The target is a bacterial plasmid stabilization protein.

Target sequence: MRLVITEKAEKDLAGLDRRTSQRIRDAFDVMITNVNMVDLKKLKGTRDRWRLRVGDYRVLLQIVGDEATVYALRVKHRKEAYK

Starting nanobody, numbered sequentially along the chain: QVQLVESGGGLVQAGGSLRLSCVVSGSISGLLNMGWYRQAPGKQRELVAAINAYGSTYYVDSVKGRFTISKDNAKKTVYLQMNSLKPEDTADYFCNLTILSDGLENVWGQGTQVTVSS

Predicted structure:
Amino acid sequence: MRLVITEKAEKDLAGLDRRTSQRIRDAFDVMITNVNMVDLKKLKGTRDRWRLRVGDYRVLLQIVGDEATVYALRVKHRKEAYK
Amino acid sequence: QVQLVESGGGLVQAGGSLRLSCVVSGSISGLLNMGWYRQAPGKQRELVAAINAYGSTYYVDSVKGRFTISKDNAKKTVYLQMNSLKPEDTADYFCNLTILSDGLENVWGQGTQVTVSS
């Protein structure tokens, strides 16, 4: 898969400490190699939205199968993520 | 409707080589990644090698430098070239596809046995 980090997700990551931001970016690298190696959940009631769990953080994703592309849309702490 | 058929397993002496093939039949939409797993008797199935649509590969440490995953899109086939085989490589080898549908779907083949004699 190909990864695209949106401007909003880049800003979210920039707001985190360096260790946390790097842990999330490392999880992205694992995900694009094999999605079975990361904690993914499809968001119910959506066409193509997914959630990646990395420790206490949740990454909102859009996965486009026809393009083999994943978009990282937002990065939020689990206490800030609305279900 | 996606089916996977593995072949190329067999008995080989230590130090030998085998090439596993996985032929994919049916329509594939939403393919995210492909891989090879193995399961030895009494052990859990483990990932051996993976390849994504953009050619990035992963190998478990025990096979790095000895095994190579590749694909041929025209033949709808995934390969595992296994060189310098060791008795600990003895296992049932399974091809896997991960497909994006309504969720993540993992499709498995029936397996092909690899036995490495010392």

Every structure and effect described here comes from computational prediction, and no binding was measured.

## Mutant 1: L32I

What happens when L32I swaps a leucine in the binder's CDR1 for its isomer?

Result: Predicted binding is reduced. L32 rests against the target's M1 and V35, whereas with isoleucine the complex cannot be placed reliably. Both side chains are equally greasy, but isoleucine branches nearer the backbone, which suggests that shape matters here. The starting design remains the current lead.

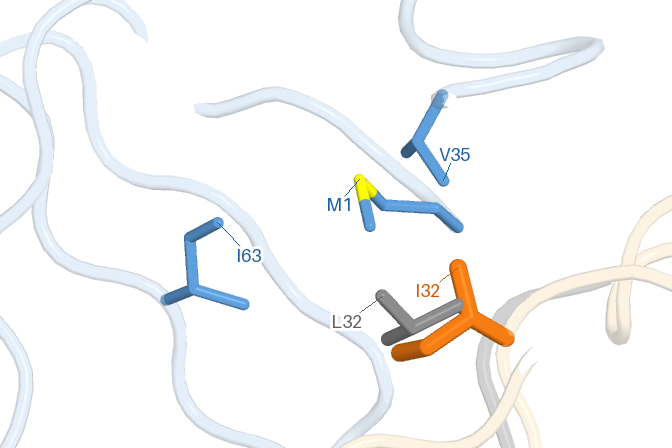
L32I beside target M1, V35 and I63, with the old side chain in gray, the new one in orange and target residues in blue. Dashes in these pictures mark polar contacts in a single prediction; the discussion ignores those that don't recur across predictions.

## Mutant 2: A50I

How does CDR2 respond to a larger hydrophobic side chain, A50I?

Result: The change is predicted to be very damaging. The binder's small A50 lies against N34 in a target loop, and the mutant has no dependable binding mode. Isoleucine probably crowds that asparagine while offering nothing to its polar amide.

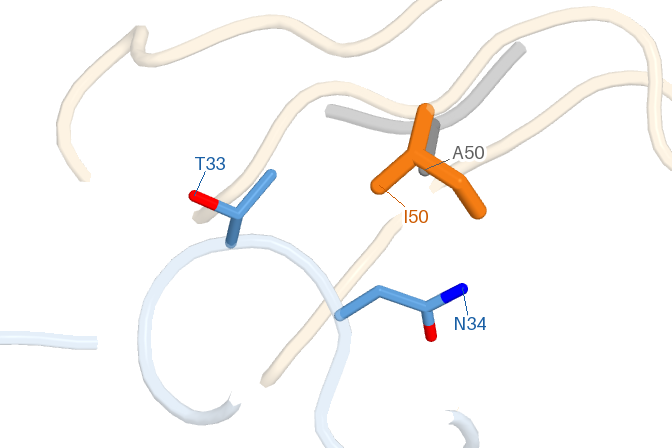
A50I with target T33 and N34.

## Mutant 3: Y54F, N96D, L104Y

What if Y54F in CDR2 is combined with N96D and L104Y in CDR3?

Result: This combination is expected to hurt badly, and no convincing complex emerges. In the current lead, Y54 covers the target's M1, R2 and A68 and hydrogen-bonds to the backbone of E67. Binder N96 only grazes target N36, while binder L104 sits against target V35 and W50. The mutant loses a hydroxyl, gains a charge and puts a ring in place of a leucine, and any of these could be responsible.

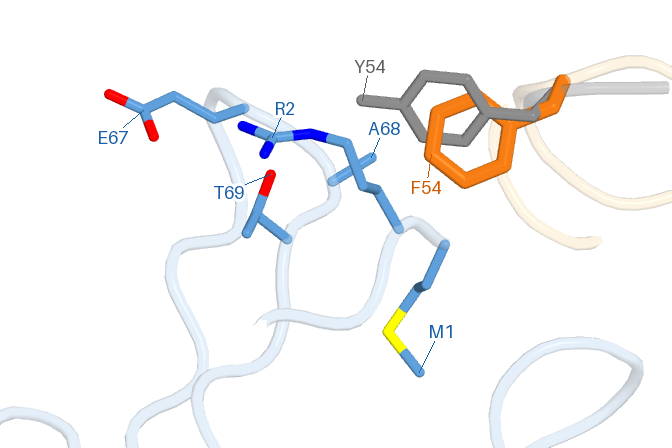
Y54F, laid onto the earlier design's pose, with target M1, R2, E67, A68 and T69.

## Mutant 4: A50S

What does adding a hydroxyl in CDR2, through A50S, do?

Result: Predicted binding is improved. The binder's S50 keeps alanine's contact with target N34 and adds hydrogen bonds to that residue and to the backbone of target T33. Together with A50I, this suggests a tight, polar spot that suits a small hydrogen-bonding side chain. This mutant becomes the current lead.

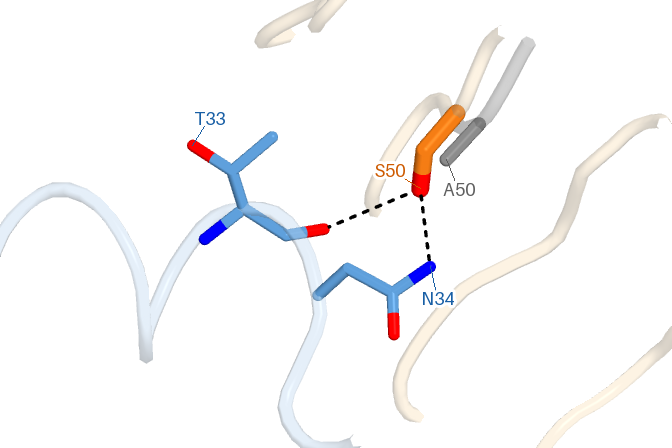
A50S with target T33 and N34.

## Mutant 5: A53V, G103Q, L104I

How does the binder fare with A53V in CDR2 plus G103Q and L104I in CDR3?

Result: Together the changes are predicted to be advantageous. Binder residue 53 skims the target's M1 and A68 as alanine, and only A68 as valine. Residue 103 stays at the edge of target W50, and I104 meets target V35 and W50 just as leucine did. Such similar contacts do not explain the gain, and no single change can take the credit. All three join S50 in the current lead.

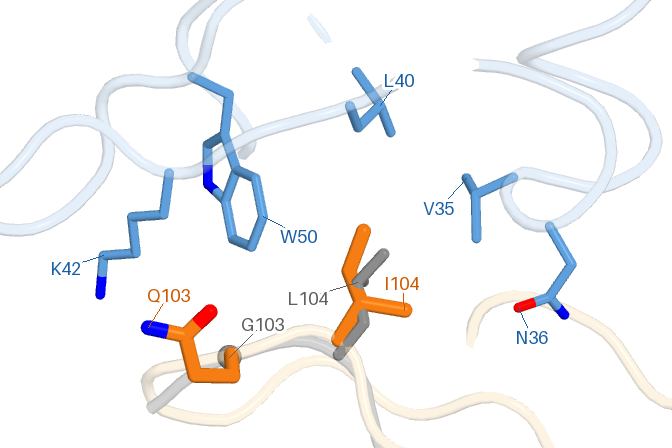
L104I and G103Q with target V35, N36, L40, K42 and W50.

## Mutant 6: N106H

Can histidine stand in for asparagine in CDR3, as N106H?

Result: The swap is expected to hurt. The binder's N106 hydrogen-bonds to N36 in a target helix, and H106 does too. The contacts leave the loss unexplained, although the bulkier ring may fit less comfortably. The current lead keeps N106.

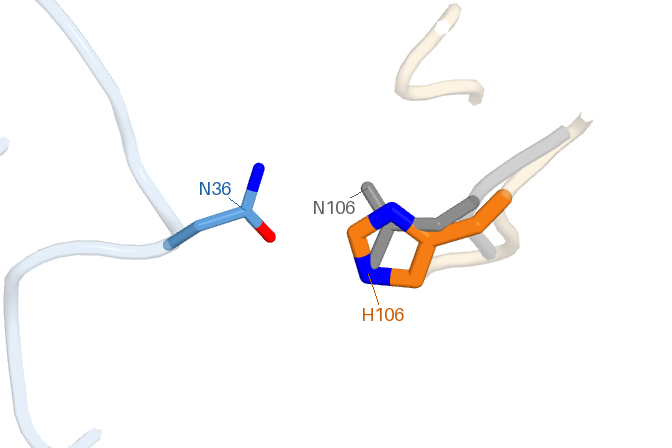
N106H with target N36.

## Mutant 7: T98R

What follows from T98R, which puts a long, charged side chain in CDR3?

Result: Predicted binding is sharply reduced. The binder's T98 also hydrogen-bonds to target N36, but with arginine the nanobody finds no reliable position. Arginine is a capable hydrogen-bond donor, so the likelier trouble is fitting its length and charge where a short threonine sat.

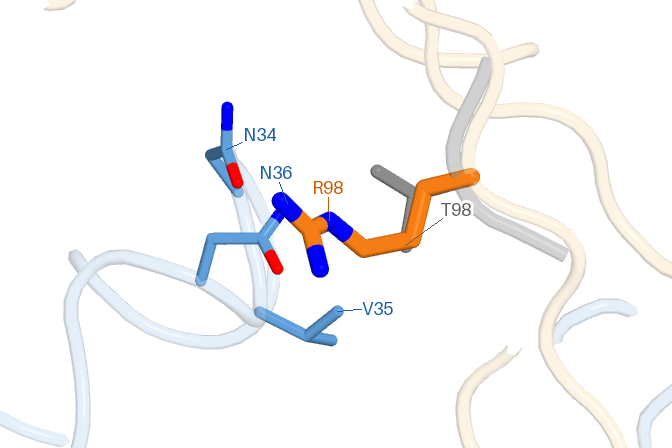
T98R, laid onto the earlier design's pose, with target N34, V35 and N36.

## Mutant 8: Y54L

What happens when Y54L trades an aromatic side chain in CDR2 for an aliphatic one?

Result: The change is predicted to be damaging. Leucine still reaches the target's M1, but gives up tyrosine's contacts with R2 and A68 and its hydrogen bond to the E67 backbone. Elsewhere, binder L100 loses touch with target G65, while binder N33 gains a hydrogen bond to target N34. Tyrosine's broad ring and polar tip seem to serve this patch better, and Y54 stays.

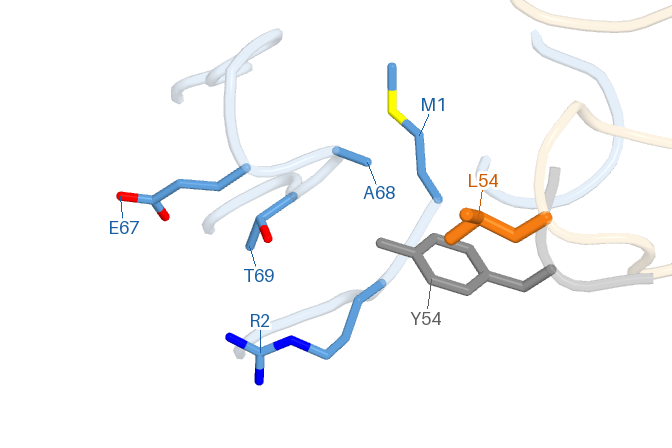
Y54L with target M1, R2, E67, A68 and T69.

## Mutant 9: N33R

How does arginine do in CDR1, as N33R?

Result: It is expected to hurt severely. The binder's N33 nestles against target N34 and hydrogen-bonds to the backbone of target V35, whereas the mutant yields no trustworthy complex. A short amide can pair with a backbone at close range, and arginine probably overshoots.

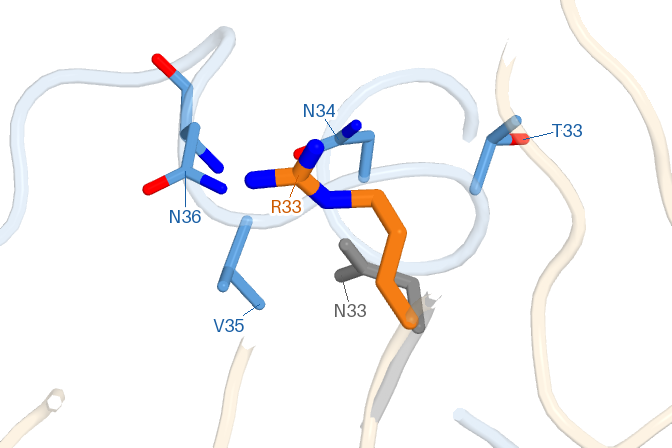
N33R, laid onto the earlier design's pose, with target T33, N34, V35 and N36.

## Mutant 10: S56K, D102N, N106G

What is the net effect of S56K in CDR2 with D102N and N106G in CDR3?

Result: Predicted binding is essentially unchanged. Binder S56 only brushes target T33, while K56 lies against both I32 and T33 of the target. Binder N102 keeps aspartate's backbone hydrogen bond to target K42, and glycine at 106 gives up the bond to target N36. A gain may be offsetting a loss, or each change may matter little. None is carried forward.

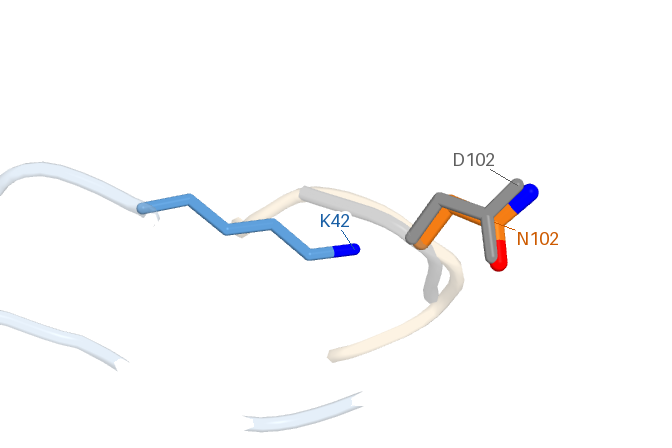
D102N with target K42.

## Mutant 11: D102S

What does D102S, which removes a negative charge from CDR3, do on its own?

Result: It is predicted to be tolerated, with no clear gain or loss. The binder's D102 forms a salt bridge with target K42 in the starting design, but in the current lead only its backbone hydrogen bond remains. Serine preserves that bond, as asparagine did, so the side chain appears to matter little. The current lead keeps D102.

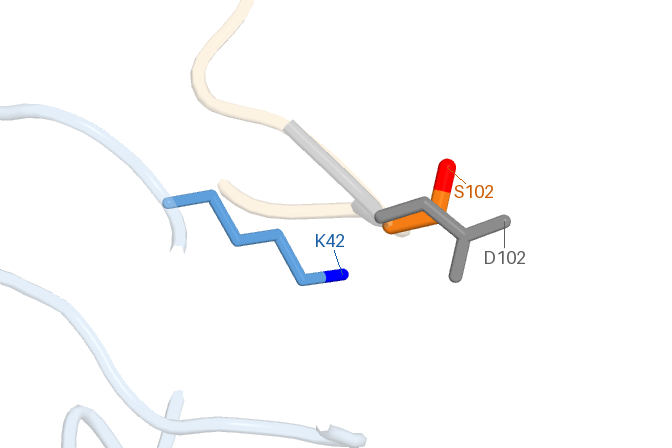
D102S with target K42.

## Mutant 12: Y54R, S56A, L100D

What if Y54R and S56A in CDR2 accompany L100D in CDR3?

Result: The set is predicted to be highly damaging, leaving the binding mode unresolved. In the current lead, binder L100 leans on the target's W50, I63 and G65, a nonpolar surface where aspartate would be costly to bury. Arginine replaces the tyrosine next to the target's own positively charged R2, and alanine replaces a serine with only a faint contact to target T33. The new charges are plausible culprits, but neither is tested alone.

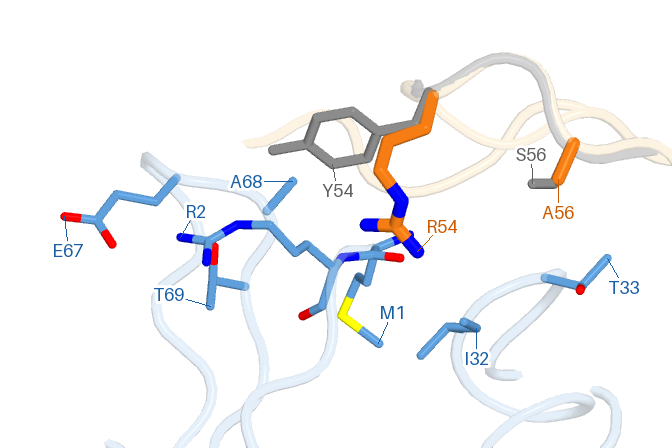
Y54R and S56A, laid onto the earlier design's pose, with target M1, R2, I32, T33, E67, A68 and T69.

## Mutant 13: Y54L, T98K, L100V

How does Y54L in CDR2 behave alongside T98K and L100V in CDR3?

Result: Predicted binding is greatly reduced, and the complex can no longer be modelled with confidence. Y54L alone did less harm, so the CDR3 changes probably add to it. Lysine, like arginine earlier, may be too long to replace threonine's bond to target N36, and valine may fall short of target W50 and I63. Their shares cannot be separated.

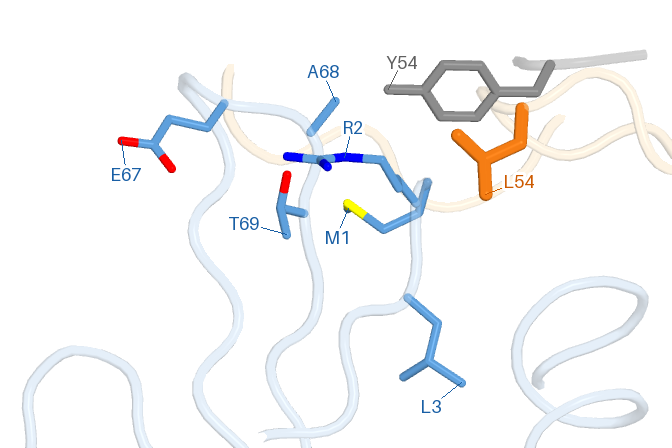
Y54L with target M1, R2, L3, E67, A68 and T69.

## Mutant 14: I104V

What does shortening a CDR3 side chain by one carbon, I104V, do?

Result: The change is expected to hurt. Valine still touches the target's V35 and W50, but other contacts shift. Binder N33 trades its hydrogen bond to the target's V35 backbone for one to the T33 backbone, and binder S50 no longer sits snugly against target N34. The smaller side chain may let the nanobody settle differently. I104 stays.

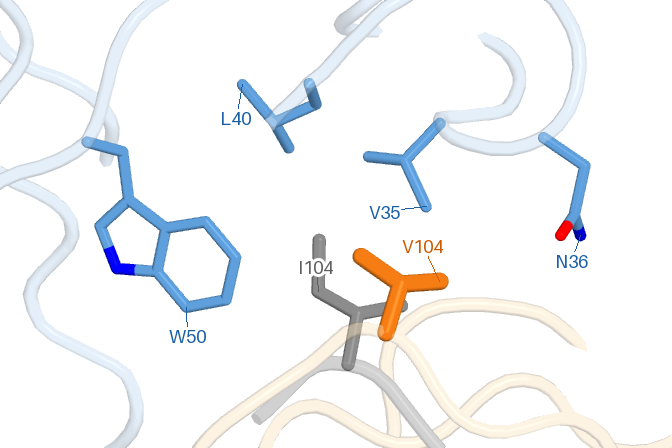
I104V with target V35, N36, L40 and W50.

## Mutant 15: L31E

What happens when L31E places an acidic side chain in CDR1?

Result: The change is predicted to be severely damaging. The binder's L31 makes only glancing contact with target A68, yet the mutant has no credible docked position. That contact hardly explains so large a loss. Glutamate may be repelled by the target's nearby D66 and E67, or leucine may help hold CDR1 in shape.

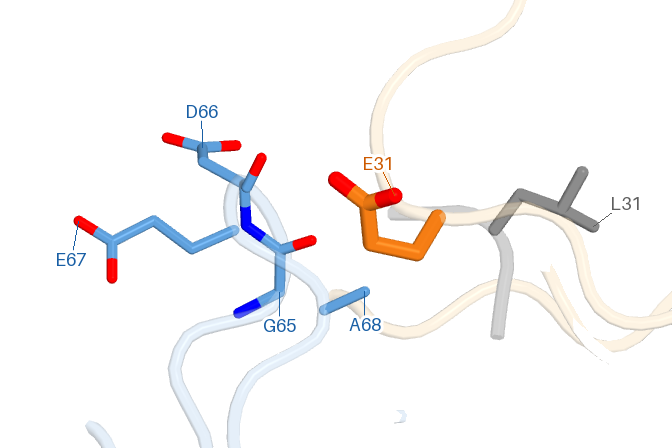
L31E, laid onto the earlier design's pose, with target G65, D66, E67 and A68.

## Mutant 16: G30N

What comes of giving a CDR1 glycine a side chain, G30N?

Result: It is expected to help. The binder's G30 scarcely reaches target G65, whereas N30 settles against it and hydrogen-bonds to the backbone of target D66. The neutral amide appears to extend the interface without adding charge beside these acidic residues. This mutant becomes the current lead.

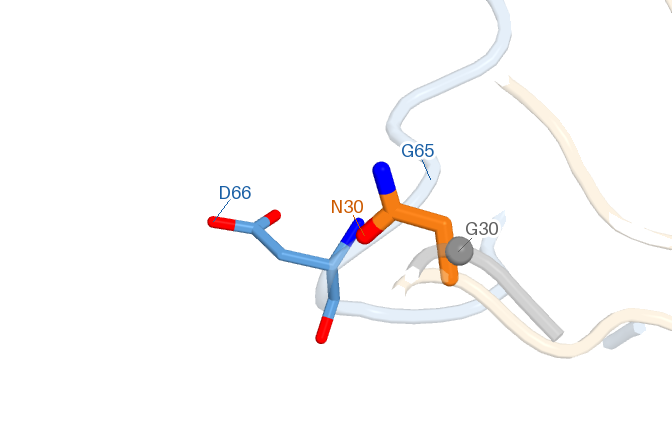
G30N with target G65 and D66.

## What the target wants

The best design overall carries G30N, A50S, A53V, G103Q and L104I. Its predicted binding is much improved over the start, although the modelled interface is only moderately confident.

Final sequence: QVQLVESGGGLVQAGGSLRLSCVVSGSISNLLNMGWYRQAPGKQRELVASINVYGSTYYVDSVKGRFTISKDNAKKTVYLQMNSLKPEDTADYFCNLTILSDQIENVWGQGTQVTVSS

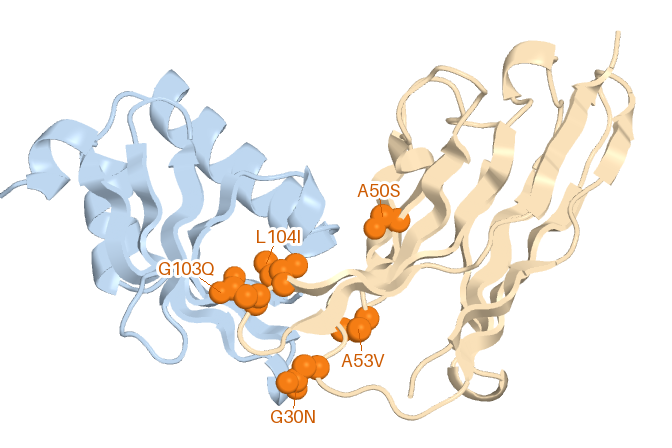
The whole final complex, with the target in pale blue, the binder in pale orange and side chains that differ from the start as orange spheres.

The predictions favor well-fitted hydrophobic side chains over the target's M1, V35, W50 and I63: leucine at binder positions 32 and 100, and isoleucine rather than valine at 104. They favor tyrosine at 54, spanning the target's M1, R2 and A68 while bonding to the E67 backbone. The binder's L47 and Y58 cover target M37, but neither is varied here.

Along the target's stretch from I32 to N36, the predictions favor short, neutral hydrogen-bonding side chains, notably binder N33, S50 and T98, supported by the untested N52. Asparagine does better than histidine at binder position 106, and better than glycine at 30, where it reaches the target's D66 backbone. Position 102 is permissive, apparently because it binds through its own backbone.

The changes to avoid, according to these predictions, are hydrophobic bulk at binder position 50, arginine at 33 or 98, glutamate at 31, and even modest reshaping such as L32I or I104V.